Antibody substitutions at an acidic site on chorismate mutase

This site on a Chloroflexota chorismate mutase mixes acidic side chains with leucines, a few basic residues and exposed backbone, so a binder must cover nonpolar surface while satisfying the polar groups beside it. All structures and outcomes here are computational predictions assessed at the interface, not measurements.

Target sequence: MKNLPENTSNVCGIRGATTAKENSKSAIINATTELLEKLTSENDVSLDSIAAVFFTTTNDLNAEFPAAAARKLGWLDIPLLGSLEIDVPNAPQYCIRVMILINTQKTNTEIKHIYLHGAQDLRNRKPT

Starting antibody Fv: VH: QVQLQQSGPELVKPGASVKMSCKASGYTSNYYIMGWVKQRTGQGLEWIGEIIMVSGYSYYNEKFKDKATLTADKSSNTAYMQLSSLTSEDSAVYFCARSNLRDPYGMDYWGQGTTVTVSS VL: DIELTQSPASLSASVGETVTITCRASGNINNRLAWYQQKQGKSPQLLVYKASILADGVPSRFSGSGSGTQYSLKINSLQPEDFGSYYCQHHRGYKKVTFGGGTKLEIK

This is the structural model for those sequences.
Amino acid sequence: MKNLPENTSNVCGIRGATTAKENSKSAIINATTELLEKLTSENDVSLDSIAAVFFTTTNDLNAEFPAAAARKLGWLDIPLLGSLEIDVPNAPQYCIRVMILINTQKTNTEIKHIYLHGAQDLRNRKPT
Amino acid sequence: QVQLQQSGPELVKPGASVKMSCKASGYTSNYYIMGWVKQRTGQGLEWIGEIIMVSGYSYYNEKFKDKATLTADKSSNTAYMQLSSLTSEDSAVYFCARSNLRDPYGMDYWGQGTTVTVSS
Amino acid sequence: DIELTQSPASLSASVGETVTITCRASGNINNRLAWYQQKQGKSPQLLVYKASILADGVPSRFSGSGSGTQYSLKINSLQPEDFGSYYCQHHRGYKKVTFGGGTKLEIK
Repeated sequence: MKNLPENTSNVCGIRGATTAKENSKSAIINATTELLEKLTSENDVSLDSIAAVFFTTTNDLNAEFPAAAARKLGWLDIPLLGSLEIDVPNAPQYCIRVMILINTQKTNTEIKHIYLHGAQDLRNRKPT
Repeated sequence: QVQLQQSGPELVKPGASVKMSCKASGYTSNYYIMGWVKQRTGQGLEWIGEIIMVSGYSYYNEKFKDKATLTADKSSNTAYMQLSSLTSEDSAVYFCARSNLRDPYGMDYWGQGTTVTVSS
Repeated sequence: DIELTQSPASLSASVGETVTITCRASGNINNRLAWYQQKQGKSPQLLVYKASILADGVPSRFSGSGSGTQYSLKINSLQPEDFGSYYCQHHRGYKKVTFGGGTKLEIK
């Protein structure tokens, strides 16, 4: 037994969501920057481990791409994709959601998902 | 080997502004963060802020957001800090220090410091 | 905001002794802690990052340890060149960087 292969990385997803104060470039950038910083710090993520980042916004946020916050943070070699969120009735307004795919030694249960401001209810949403 | 060369000492009057520089040499990559640190005589280190060289995006300690302005010229690998409305409390040595943008867990190269003296 | 409380503020020791300097964070910093040495009149130099990884060229008599909110720098068998000031630092990318208040290590 053996010489097992040395360290292999797994792919894990880190989810997060937040709200912007208003539909403006600065509000979208500030909210997204805060969310990205907390997602990476709480999960001990280096930029070299990030495979891709996906963003969605609700349709009331169109003043700027959330991905611009990642570019300002220097995430220039990381694939970024933005999209519109599914327009479900009674979902939070002014909401920015993020999924970060990382290469990591962590398991899915060790990943900390982050929900800020008006998006905090998304963590605990229950069917009715 | 990376070296950070800072501009020379400054003697300035209260109310004036000063702009100092920090030039990186020895390797040309723009993928680093340049931080700025204040140290008054006999005192500890105080983080002022940082600038991401490749993007020009800067972030400030709230205490310094109205005092310091960080800029960069990535074609010359030079970062700048301007201090405005100088008072005697601004007399200090100011260091620039680099972090790797991809793995920013420490400031691995430091400039020699720029001494600013604000005299009445 | 994360504050770092470094202790002791000053410490006297003899060559050959072992000393420990501590750094306590006001909240969990997930090993995002560095240690620096600053000799009088000189720039700081990185000793340890990620709480426990020695920077290139740092002697093995230095070691960092800790997790969560409690971190330590240990210096085994002090040498004459080890006297000076030591600072811990929390580094969280671009949002916040905080230094401890420092520990001055003097020759007894």

Numbering is sequential along each chain, and residues without a heavy-chain or light-chain label belong to the target. Initially, heavy-chain CDR-H2 rests against K72, L73 and L76, while heavy-chain R102 pairs with D48 and D77 and light-chain R32 with D44. Each design is made from, and compared with, the best so far, called the template.

(1) Heavy-chain M107F + light-chain K95S replaces a CDR-H3 methionine without steady target contact and a CDR-L3 lysine near K38. The design ranks higher and becomes the template. The serine hydrogen-bonds to E37, and removing the lysine probably relieves charge repulsion. The phenylalanine makes no steady contact, though it could contribute indirectly.

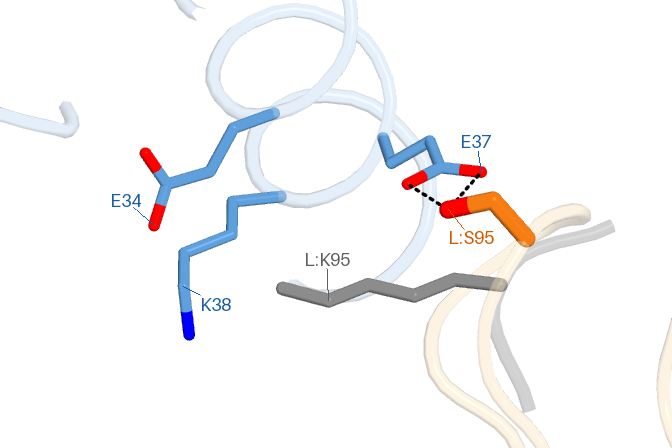
Light-chain K95S near E34, E37 and K38, with the old side chain gray, the new one orange and target residues blue. Each close-up shows one of several predicted models, with close polar atoms joined by dashes; the discussion ignores those that don't recur across predictions.

(2) Heavy-chain Y31G+R102L removes a CDR-H1 tyrosine hydrogen-bonded to D77 and a CDR-H3 arginine that pairs with D48 and bonds backbone to backbone with L47. Predicted binding is much weaker, and the antibody cannot be placed reliably. Losing polar partners for these aspartates is a plausible cause.

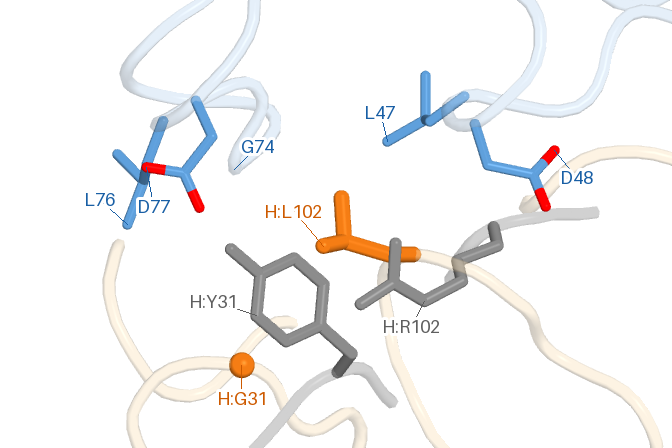
Heavy-chain Y31G+R102L with L47, D48, G74, L76 and D77.

(3) Heavy-chain S55G + light-chain K50L changes a CDR-H2 serine bonded to the K72 backbone and a CDR-L2 lysine that grazes D44. This design ranks far lower. No dependable pose emerges, but glycine's missing hydroxyl and greater flexibility may matter, as may the lost charge near D44.

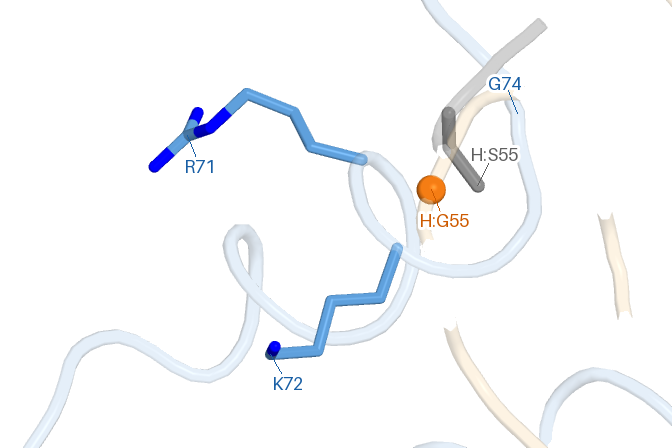
Heavy-chain S55G beside R71, K72 and G74.

(4) Heavy-chain S55T + light-chain R92Y alters the same serine and a CDR-L3 arginine at the fringe of E37 and K38. The design is predicted to bind much more tightly and becomes the template. Threonine keeps the K72 backbone bond, while tyrosine lies against S41 and hydrogen-bonds to E42. The ring may fill this space better, although neither substitution is tested alone.

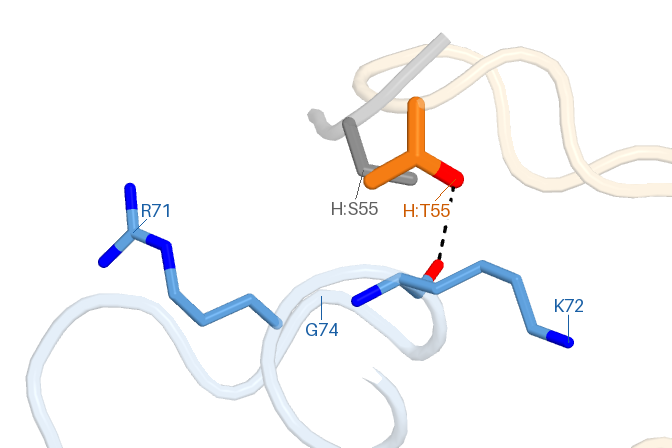
Heavy-chain S55T beside R71, K72 and G74.

(5) Heavy-chain D103N + light-chain S95E replaces a CDR-H3 aspartate resting on S46 and a serine that now only brushes E37. The pair is expected to hurt greatly, and the binding geometry is uncertain. Glutamate may repel E37, and the aspartate's charge may also matter.

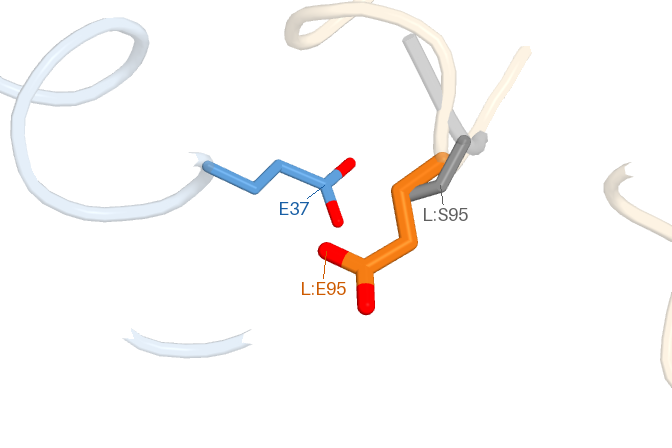
Light-chain S95E near E37, overlaid on the template's pose.

(6) Heavy-chain Y31R + light-chain S95D changes that serine again, along with the tyrosine that now contacts G74 and bonds to its backbone. The design ranks lower. Arginine reaches L76 and forms a salt bridge with D77, but aspartate sits close to E37. That repulsion and the lost backbone bond may outweigh the new pairing.

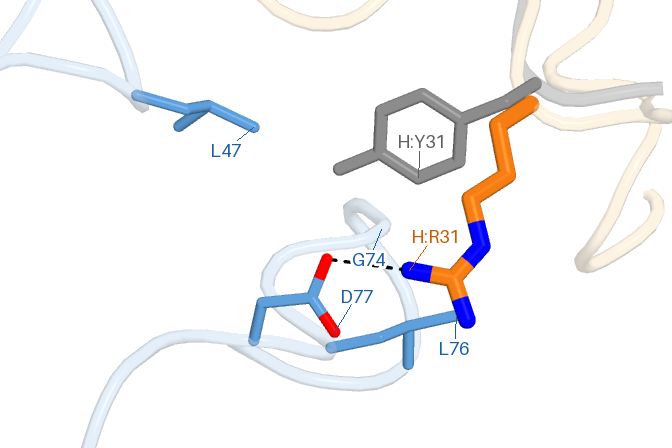
Heavy-chain Y31R with L47, G74, L76 and D77.

(7) Heavy-chain L101I + light-chain R32S exchanges a CDR-H3 leucine that skims L47, L73 and G74, and the CDR-L1 arginine paired with D44. Weaker binding is predicted. Isoleucine stays marginal and serine has no lasting contact, making the lost salt bridge the likelier cause.

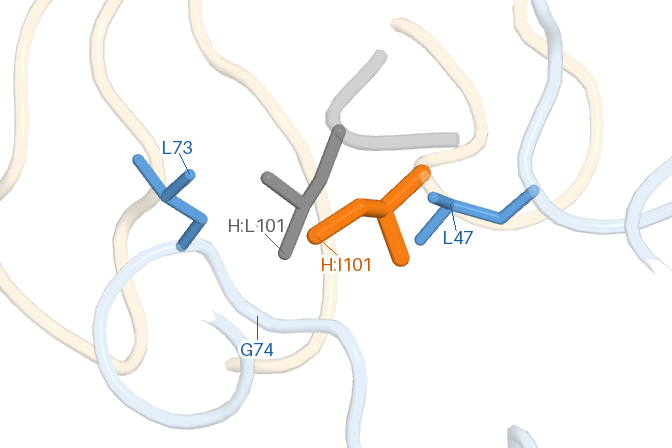
Heavy-chain L101I near L47, L73 and G74.

(8) Heavy-chain Y31L+D103E replaces the residues touching G74 and S46, respectively. It ranks far lower. Neither new residue holds a contact, and heavy-chain R102 loses its backbone bond to L47, suggesting that CDR-H3 shifts even though its charge is preserved.

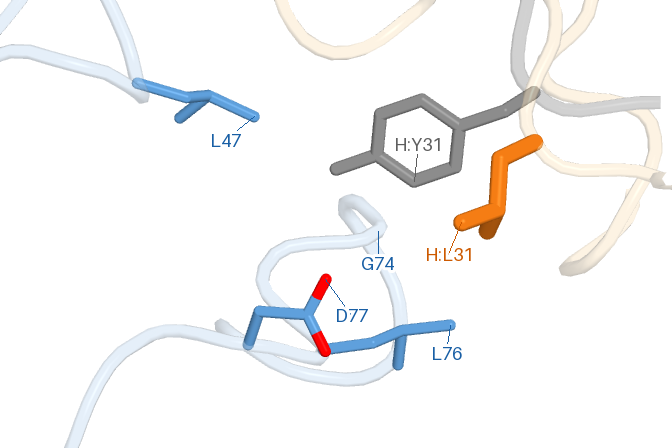
Heavy-chain Y31L with L47, G74, L76 and D77.

(9) Heavy-chain L101R + light-chain Y94E changes the lightly engaged leucine and a CDR-L3 tyrosine that contacts L73 and hydrogen-bonds to W75. The design is predicted to bind much more weakly. Without a trustworthy pose the reason is tentative, but charges probably suit these largely nonpolar surroundings poorly.

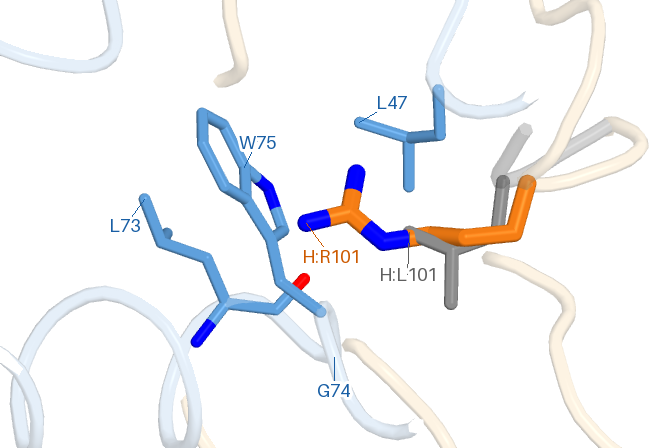
Heavy-chain L101R near L47, L73, G74 and W75, overlaid on the template's pose.

(10) Heavy-chain I33L + light-chain G93L alters a CDR-H1 isoleucine without steady contact and a CDR-L3 glycine whose backbone bonds to S41. The design ranks far higher and becomes the template. The light-chain leucine covers T40 and L47, and heavy-chain Y57 gains a bond to E37, while light-chain Y92 loses its bond to E42. Added nonpolar burial is a likely benefit, though the heavy-chain leucine, still without steady contact, could act indirectly.

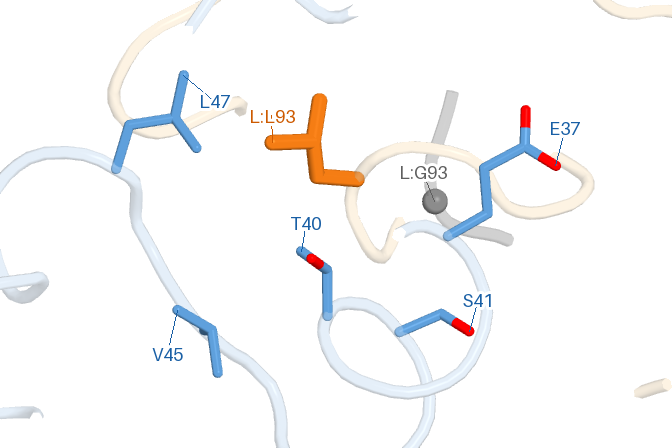
Light-chain G93L among E37, T40, S41, V45 and L47.

(11) Heavy-chain T55E+Y57Q replaces the threonine bonded to the K72 backbone and a CDR-H2 tyrosine spanning T33, E37, K72 and L73. Together they are expected to hurt. Glutamate forms a salt bridge with R71, but glutamine touches only K72. The ion pair apparently cannot repay the lost ring packing and hydrogen bonds.

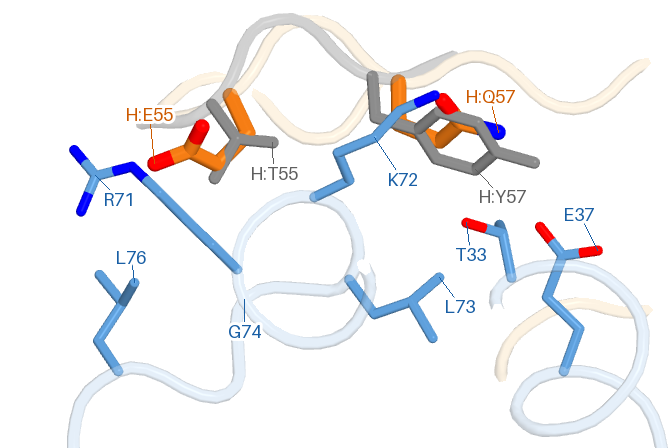
Heavy-chain T55E+Y57Q with T33, E37, R71, K72 and L73.

(12) Heavy-chain L101S + light-chain Y94R changes a leucine now resting on L47 and a tyrosine that contacts E37, T40 and L73 while bonding to W75 and the L73 backbone. Predicted binding weakens sharply. Serine only grazes L47, and arginine turns to T40, L47 and the V45 backbone, probably a poor exchange for the tyrosine's fit.

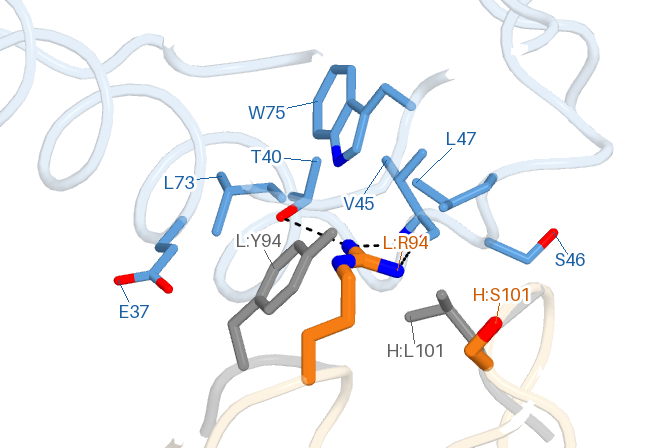
Heavy-chain L101S + light-chain Y94R with T40, V45, L47, L73 and W75.

(13) Heavy-chain R102G + light-chain L93R replaces the arginine paired with D48 and D77 and the leucine covering T40 and L47. The design ranks far lower. Glycine retains the L47 backbone bond and adds one to S46, but the salt bridges vanish. The new arginine meets L47 and the V45 backbone without pairing with an acid, which suggests that the placement of charge matters.

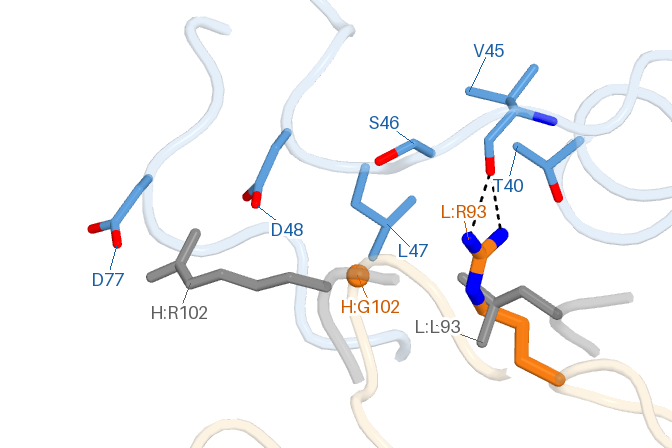
Heavy-chain R102G + light-chain L93R with T40, V45, L47, D48 and D77.

(14) Heavy-chain V54Y + light-chain R32H exchanges a CDR-H2 valine on L76 and the arginine on D44. The design is predicted to bind more weakly. Tyrosine still contacts L76, while histidine hydrogen-bonds to D44. Being mostly neutral, histidine probably cannot make up for the salt bridge, consistent with design 7.

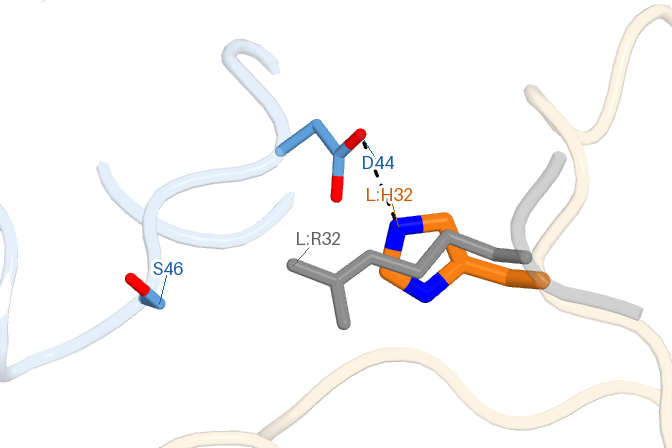
Light-chain R32H beside D44 and S46.

(15) Heavy-chain L101T+D103H alters the residues lying against L47 and S46. The pair is expected to hurt substantially. Threonine merely brushes S46, histidine finds no steady partner, and heavy-chain Y31 and Y57 lose hydrogen bonds. Despite new bonds elsewhere, these CDR-H3 substitutions appear to unsettle neighboring loops.

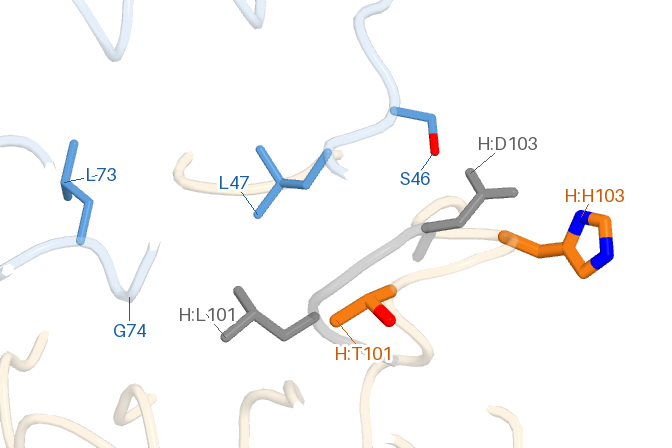
Heavy-chain L101T+D103H with S46, L47, L73 and G74.

(16) Light-chain L93R+Y94F changes the leucine on T40 and L47 and the tyrosine bonded to L73 and W75. It ranks far below the template. Phenylalanine still contacts E37 and L73 but lacks the hydroxyl and makes neither bond, while arginine again trades T40 for the V45 backbone. Either could explain the decline.

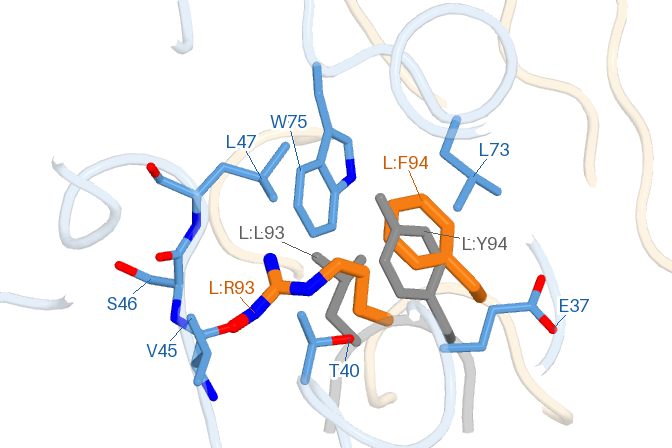
Light-chain L93R+Y94F with E37, T40, V45, L47, L73 and W75.

(17) Heavy-chain Y57F + light-chain Y94K replaces tyrosines that both lie against E37 and L73. Much weaker binding is predicted. Phenylalanine keeps K72 and L73 but loses T33 and E37, and lysine holds no steady contact. Nearby leucines also release L47, so the disruption probably extends beyond the substituted side chains.

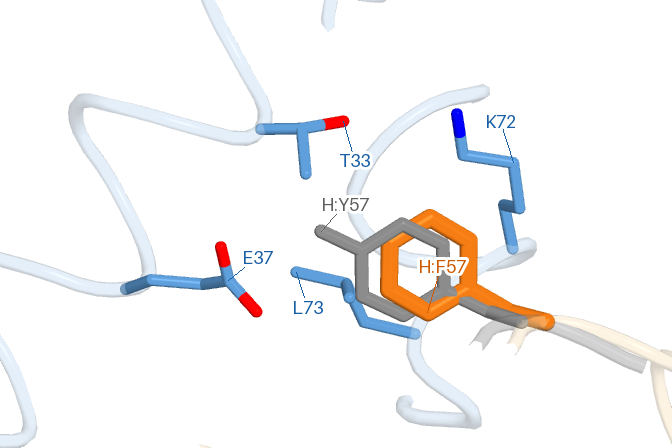
Heavy-chain Y57F with T33, E37, K72 and L73.

Design 10 is the best overall, ranking far above the start with a confidently predicted interface. It carries heavy-chain I33L+S55T+M107F and light-chain R92Y+G93L+K95S.

Final sequence: VH: QVQLQQSGPELVKPGASVKMSCKASGYTSNYYLMGWVKQRTGQGLEWIGEIIMVTGYSYYNEKFKDKATLTADKSSNTAYMQLSSLTSEDSAVYFCARSNLRDPYGFDYWGQGTTVTVSS VL: DIELTQSPASLSASVGETVTITCRASGNINNRLAWYQQKQGKSPQLLVYKASILADGVPSRFSGSGSGTQYSLKINSLQPEDFGSYYCQHHYLYSKVTFGGGTKLEIK

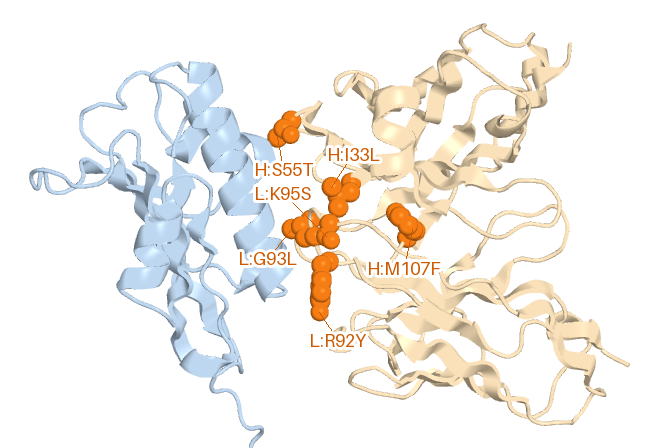
The final complex, with the target pale blue, the binder pale orange and side chains that differ from the start as orange spheres.

Because substitutions come in pairs, preferences at single positions remain inferences. The predictions favor arginines at heavy-chain 102, facing D48 and D77, and light-chain 32, facing D44. They favor leucines at light-chain 93 and heavy-chain 101 over L47, and tyrosines that both pack and hydrogen-bond at light-chain 94 and heavy-chain 31 and 57. A small hydroxyl side chain at heavy-chain 55, aspartate at heavy-chain 103 and tyrosine at light-chain 92 complete the preferred surface. The predictions disfavor either charge at light-chain 95, beside E37 and K38, charged replacements for the central leucines and tyrosines, and new salt bridges gained at the expense of existing packing and bonds to the target's backbone.